# A helical minibinder against a DUF222 domain-containing protein

The target, a DUF222 domain-containing protein from Actinomycetes: MTELATYEQQNMPAVPDGTGPTQAGESAMEKWAREARVISQVAESISKTSFAGALRGKPDEVTAVILAGNELGLKPMASLKAVDIIQGTPALRAHAMRGLVQAHGHEIELVESTSEHCVMRGRRKGSEAWQEVRWDLDRAAQLGLTDKSEWKKQRQTMLVARATGELCRLIASDVLHGMPYVAEELSGVAHAEIVPDRPALNIADLGGKDGAA

The starting binder, 74 residues long: SIEEIKEIYKGLDKAFKKFSKKNDEEGEELIDEALEYLLKFLKAEEEDEDEEDEELEELKKKYLKKIKEYLNKL

Structure prediction before any mutation:
Amino acid sequence: MTELATYEQQNMPAVPDGTGPTQAGESAMEKWAREARVISQVAESISKTSFAGALRGKPDEVTAVILAGNELGLKPMASLKAVDIIQGTPALRAHAMRGLVQAHGHEIELVESTSEHCVMRGRRKGSEAWQEVRWDLDRAAQLGLTDKSEWKKQRQTMLVARATGELCRLIASDVLHGMPYVAEELSGVAHAEIVPDRPALNIADLGGKDGAA
Amino acid sequence: SIEEIKEIYKGLDKAFKKFSKKNDEEGEELIDEALEYLLKFLKAEEEDEDEEDEELEELKKKYLKKIKEYLNKL
Repeated sequence: MTELATYEQQNMPAVPDGTGPTQAGESAMEKWAREARVISQVAESISKTSFAGALRGKPDEVTAVILAGNELGLKPMASLKAVDIIQGTPALRAHAMRGLVQAHGHEIELVESTSEHCVMRGRRKGSEAWQEVRWDLDRAAQLGLTDKSEWKKQRQTMLVARATGELCRLIASDVLHGMPYVAEELSGVAHAEIVPDRPALNIADLGGKDGAA
Repeated sequence: SIEEIKEIYKGLDKAFKKFSKKNDEEGEELIDEALEYLLKFLKAEEEDEDEEDEELEELKKKYLKKIKEYLNKL
């Protein structure tokens, strides 16, 4: 982590983390408990609306998602779209993890993406060194992943999700805190179709599809 | 004011139904802004136990105004 990123982390202003009139000497646990109570009031209402999606009628899970997102600086709607609960544990979806890391100033590029492999590279803010991650079917097979349903149906998406999680951990683990694995890694389920970027280099020469939208 | 909060939730629910059906990211961002201020308002309400602190009352008024501004854009 660069000195600037460390400074910003140590001096995180403006993000609701117990901000507002706070008594001097309040412990971190007391502030957290107060935030959870306030968030649960909003979560109760959200859980009754169509916006809660799969969490409709589950205010405790809506609360957990909003709390987890709040720790990362995400607003409630963004949290509901970005975070899943996997076996009681909040986890970021791959596209949201990429967005969060990029929002902190780090660079991420999808270099190549096909149904057989994914190459991503990233660079920590302030570093000139690029780090590269490759996921392919041989690597997934060694881990026993290729026999699973989503790996048969959504292979390209699952490769991108694995590469995203690994790359983000390499360049920005400090941003991820308690959610270092993408939801797709924990659940084995693809979330939202990922539209890969279209590198100009790959359009004509490689014969595979590897572009954006 | 419980009644104001209920009206805000009703407005948010209508906005949720309108914008989630359209996949409108701009509308969802406006809802997020309204929710952020609602959370700030609720924190201030919890700390101001009725009366007392004129700065908190002014802050609560500002938050309510912001919530309504964002809801009006929806």

The site runs along a target helix bearing Arg34, Glu35, Val38, Val42 and Ser45, then over Phe51, Pro76 and Met77, with Lys75 and Lys81 alongside. The binder's helix 2 makes most of the contacts, and helix 1 covers the region around the target's Thr49 and Phe51. All structures and binding effects here are computed, not observed. Each round modifies the current lead, which changes only when a variant outranks it.

## Helix 2 along the target's Val38 and Val42

Round 1 is L39A, shortening a binder leucine that rests on the target's Val38, Ile39 and Val42. With L39A, the binder likely ranks about level with the start. The pose shifts and the alanine only grazes the target's Arg34 and Val38, so the leucine's full bulk seems dispensable here.

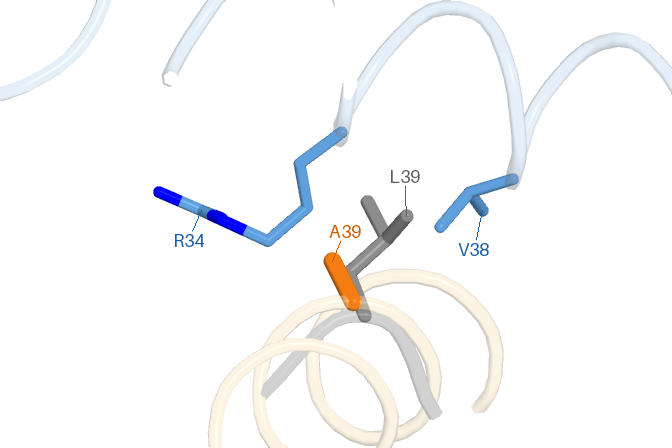
L39A near the target's Arg34 and Val38, with the old side chain gray, the new one orange and target residues blue. In every panel, a dashed line is a polar contact in that particular model; a bond that most other predictions lack is treated as absent in the text.

Round 2, L38G/L39Q, replaces that leucine and its neighbor, which touches the target's Val42. The model suggests that the pair leaves affinity far lower. No reliable pose emerges. Glycine may loosen the helix, and glutamine may suit the greasy surface poorly.

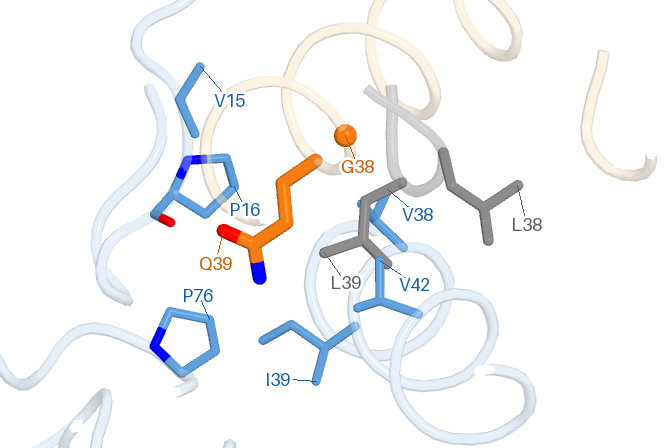
L38G/L39Q with the target's Val38, Ile39, Val42 and Pro76.

Round 3 is E36P/L42W. The binder's Glu36 lies against the target's Lys75 and Pro76, and its Leu42 against Val38. After these replacements, the complex is expected to form much less readily. The model cannot place the binder with confidence. A mid-helix proline is the obvious suspect, though tryptophan's bulk may contribute.

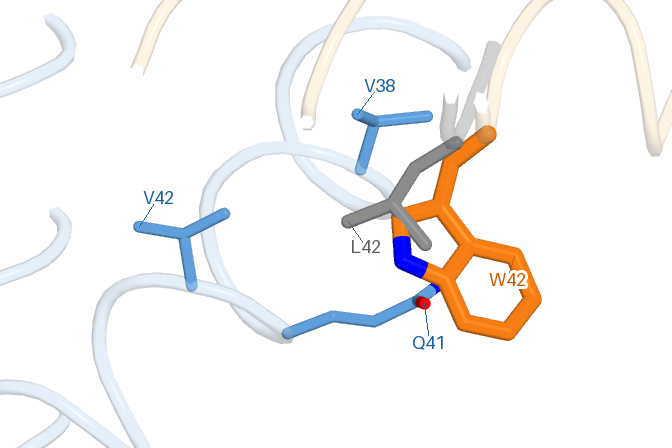
L42W with the target's Val38, Gln41 and Val42.

Round 4, L42Y/K43R, changes two binder residues touching the target's Val38, with the lysine also salt-bridged to Glu35. In a word, the prediction is neutral. Tyrosine keeps the Val38 contact, while in a shifted pose the arginine sits beside the target's like-charged Arg34.

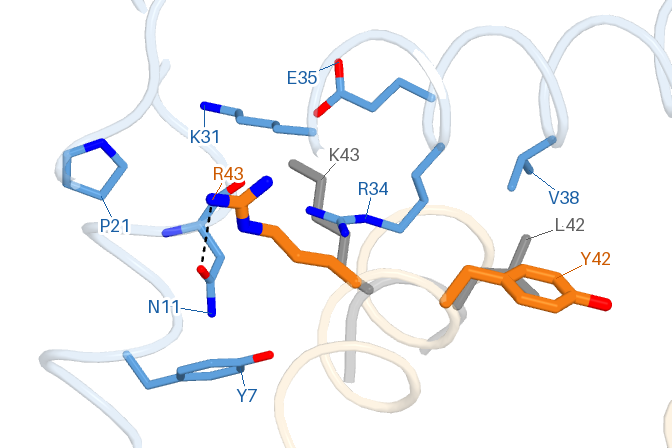
L42Y/K43R with the target's Arg34, Glu35 and Val38.

## Helix 1 and the periphery

Round 5, S20K/K43R, combines the same replacement of the salt-bridging lysine with one at the binder's Ser20, which barely reaches the target's Ser50. This form is predicted to grip more tightly and becomes the current lead. Arginine now packs against the target's Glu35 and Val38 and keeps the salt bridge, while the new lysine only brushes Ser50 and Phe51. The arginine's fit may explain the gain, but neither replacement is tested alone.

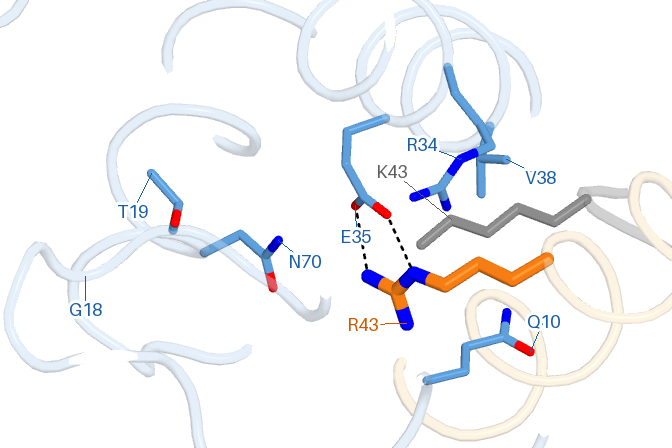
K43R with the target's Thr19, Arg34, Glu35 and Val38.

Round 6 is E26N, at a binder glutamate with no lasting target contact. The variant likely ranks below the current lead. Asparagine makes no steady contact either, so the interface offers no explanation.

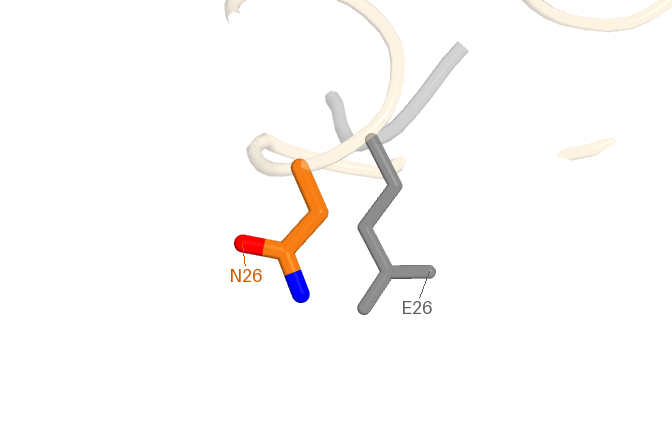
E26N, with no target residue near enough to draw.

Round 7, Y9F, removes the hydroxyl from a binder tyrosine resting on the target's Ser45. The model suggests higher affinity, and Y9F is carried forward. In a shifted pose, the ring contacts the target's Val42, Ser45, Ile46 and Phe51. The binder's Leu12 also reaches Phe51, and its Asp13 hydrogen-bonds to the backbone of Ser50. Without the hydroxyl, the ring can probably settle further into this nonpolar patch.

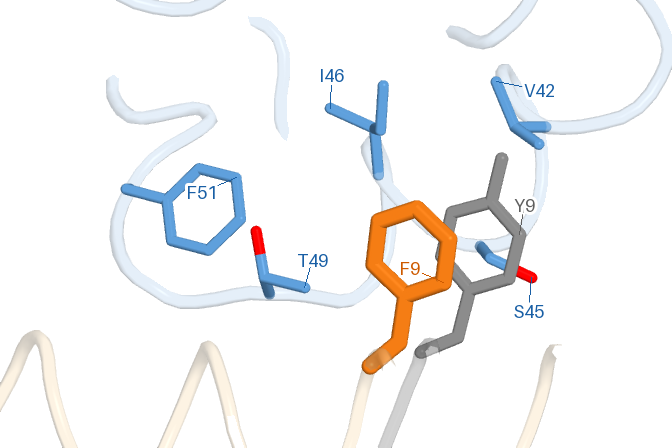
Y9F with the target's Val42, Ser45, Ile46 and Phe51.

## The surface around the target's Ile46 and Phe51

Round 8 is L35F/L39F. Both binder leucines touch the target's Pro76, with Leu35 also on Phe51 and Leu39 on Ile39. The complex is expected to form less readily. Both rings reach more target residues, including Ile46, but the binder's Leu12 loses Phe51 and its Phe16 loses Met77. The added bulk may be displacing helix 1.

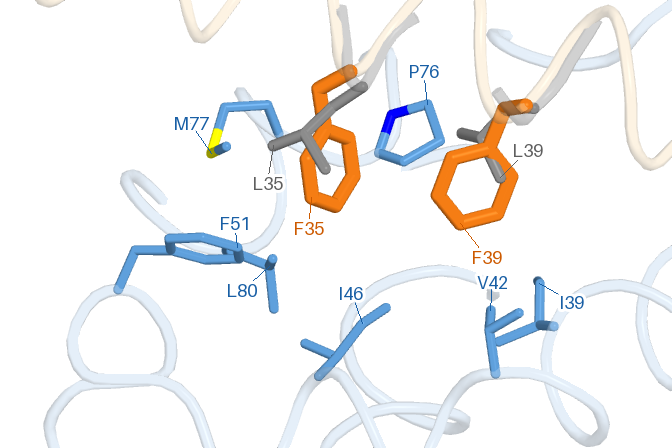
L35F/L39F with the target's Val42, Ile46, Phe51, Pro76 and Met77.

Round 9, L35M/L42Q, changes the binder leucine on the target's Phe51 and Pro76, and another that now rests on Gln41. The predicted verdict is worse. Methionine keeps both contacts and adds Ile46, and glutamine hydrogen-bonds to Gln41, so the contacts do not account for the decline.

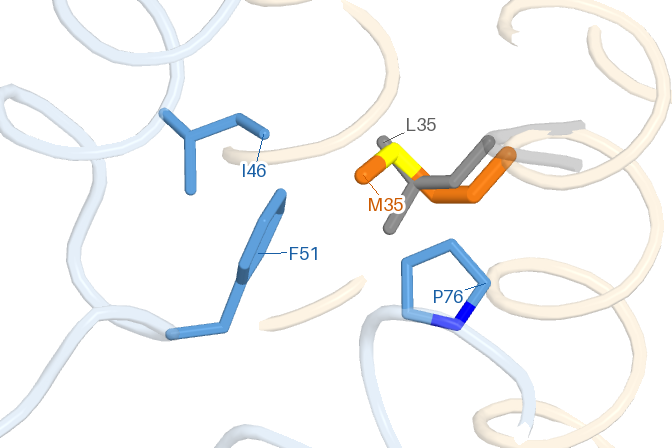
L35M with the target's Ile46, Phe51 and Pro76.

Round 10, F9Q, replaces the binder ring spanning the target's Val42, Ser45, Ile46 and Phe51. The F9Q form is predicted to grip far less tightly. Glutamine hydrogen-bonds to Ser45 but loses the other three partners, and the binder's Leu12 and Leu35 come away from Phe51. One polar bond apparently cannot replace the ring's packing.

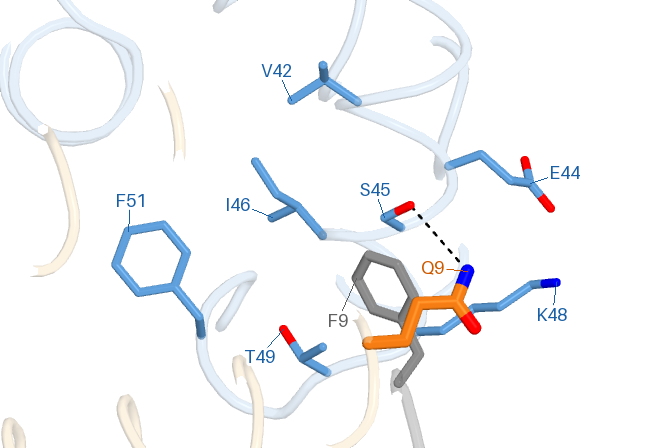
F9Q with the target's Val42, Ser45, Ile46 and Phe51.

## Around the target's Ser50, Lys75 and Lys81

Round 11 is D13E/E36Y. The binder's Asp13 touches the target's Thr49 and hydrogen-bonds to Ser50, while its Glu36 lies on Lys75. The variant likely ranks below the current lead. Tyrosine stays on Lys75, but the new glutamate has no steady partner, and the binder's Phe9 loses Ile46 and Phe51. The shorter aspartate may be what positions helix 1, although the pair leaves that uncertain.

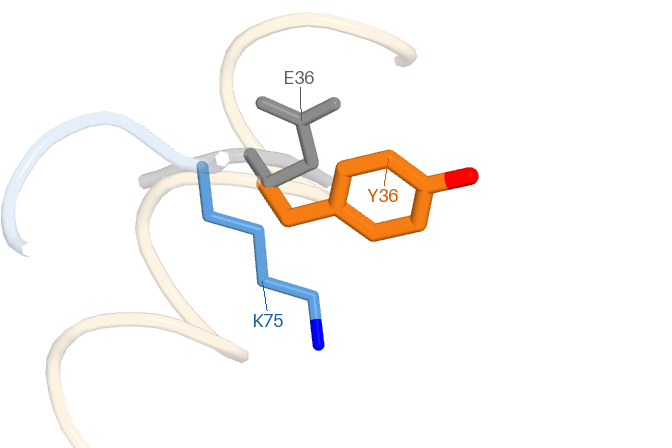
E36Y beside the target's Lys75.

Round 12, E28D/E36R, alters the binder glutamate salt-bridged to the target's Lys81 and the one lying on Lys75. The model suggests much lower affinity and finds no dependable pose. Aspartate may fall short of Lys81, and arginine may repel Lys75.

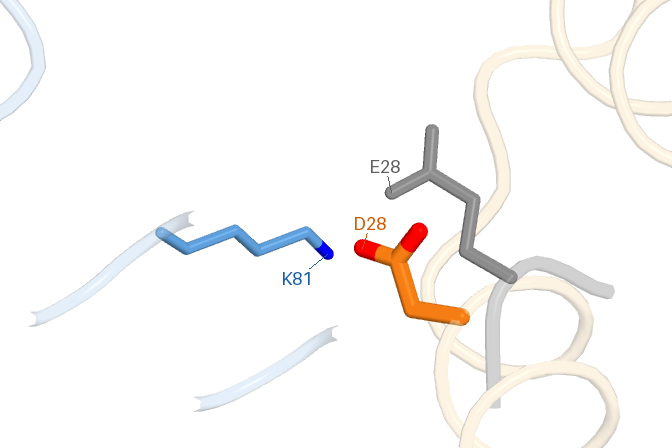
E28D beside the target's Lys81.

Round 13, E36N/L38M, again changes the binder glutamate on the target's Lys75, along with the leucine on Val42. The complex is expected to form more readily, making this the current lead. Asparagine packs against both Lys75 and Pro76, methionine has no steady target contact, and the binder's Phe9 loses Phe51. A compact amide may fit this spot well, but the credit cannot be divided.

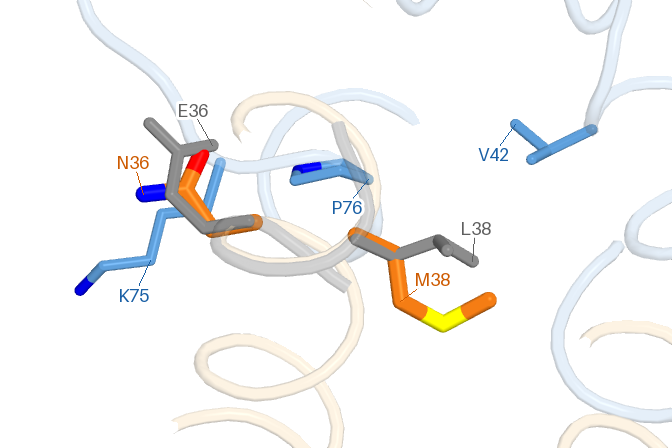
E36N/L38M with the target's Val42, Lys75 and Pro76.

Round 14 is N36K/L39Q, replacing that asparagine on the target's Lys75 and Pro76, and the binder leucine on Ile39 and Pro76. The computed result is far worse, with no trustworthy pose. It echoes rounds 12 and 2: positive charge beside Lys75, a polar group against a nonpolar surface, or both may be responsible.

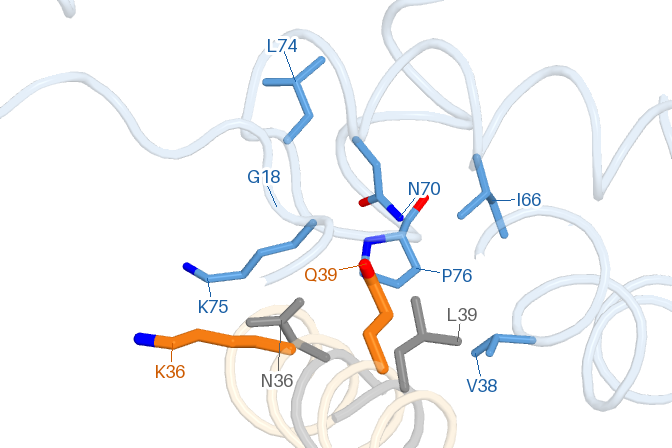
N36K/L39Q with the target's Val38, Lys75 and Pro76.

Round 15, L35F/N36D, changes the binder leucine on the target's Phe51, Pro76 and Met77, and the asparagine on Lys75 and Pro76. This form is predicted to grip less tightly. Both new residues keep those contacts and the ring adds Ile46, yet the binder's Asp32, Leu39 and Leu42 each lose a partner. As in round 8, the ring may crowd the interface.

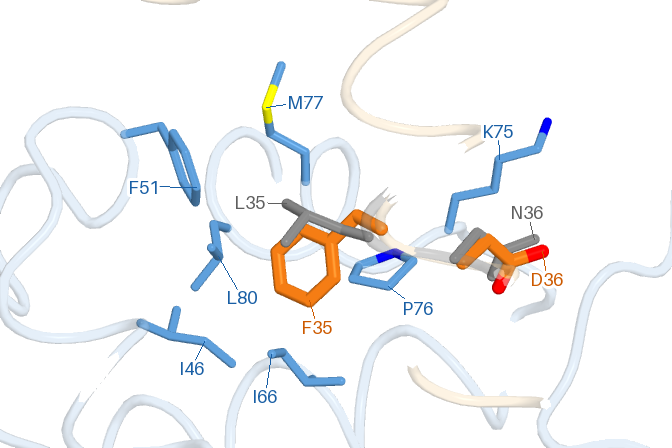
L35F/N36D with the target's Ile46, Phe51, Lys75, Pro76 and Met77.

Round 16 is D32N/L42Y. The binder's Asp32 sits against the target's Lys75, Pro76 and Met77 and hydrogen-bonds to the backbone of Met77 and Ala78, while its Leu42 touches Gln41. The variant likely ranks below the current lead. Asparagine keeps the hydrogen bonds but loses Pro76, the binder's Glu29 loses its salt bridge to Lys75, and tyrosine adds Val42. Since L42Y was part of a neutral pair earlier, I suspect the lost charge, without being able to isolate it.

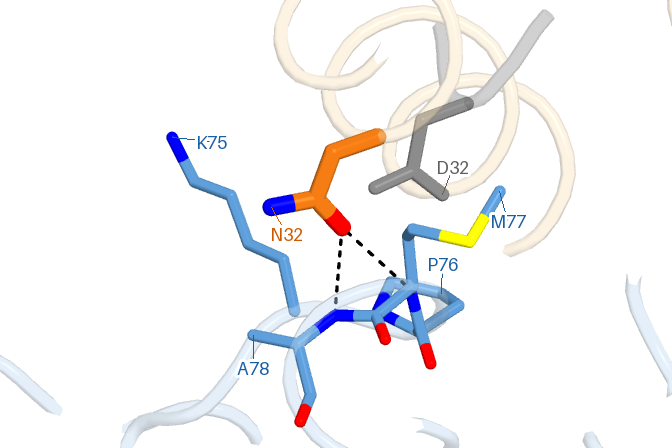
D32N with the target's Lys75, Pro76, Met77 and Ala78.

## What the target wants

The best design comes from round 13 and carries Y9F/S20K/E36N/L38M/K43R. It is predicted to bind far better than the start, with a confidently modelled interface.

Its sequence is: SIEEIKEIFKGLDKAFKKFKKKNDEEGEELIDEALNYMLKFLRAEEEDEDEEDEELEELKKKYLKKIKEYLNKL

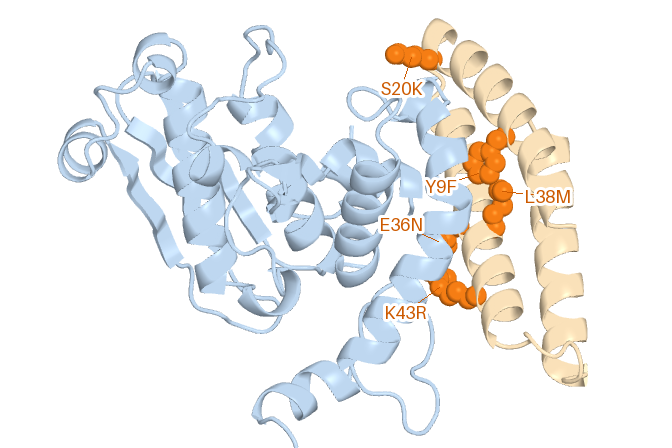
The final complex, with the target pale blue, the binder pale orange and side chains that differ from the start as orange spheres.

The predictions favor a nonpolar center. The clearest case is phenylalanine at binder position 9, against the target's Val42, Ser45 and Ile46, where tyrosine does worse and glutamine far worse. The binder's Leu12, Phe16, Ile31 and Leu35 cover the target's Phe51 and Met77. Leucine is the favored choice at 35, and position 39 seems to want a modest nonpolar side chain, with alanine tolerated early on.

Around that center, the favored design uses the binder's Asp13 to hold the target's Ser50, and Asp32 to hold the backbone of Met77 and Ala78. Binder glutamates 28, 29 and 33 meet the target's Lys81 and Lys75, with a small neutral asparagine nearby at 36. At the far end, the binder's Arg43 pairs with the target's Glu35, and its Glu46 with Arg37.

On the evidence of paired replacements only, the predictions argue against proline or glycine within helix 2, positive charge at 36, glutamine at 39 and larger side chains at 35. Extra contacts alone do not ensure a better predicted binder.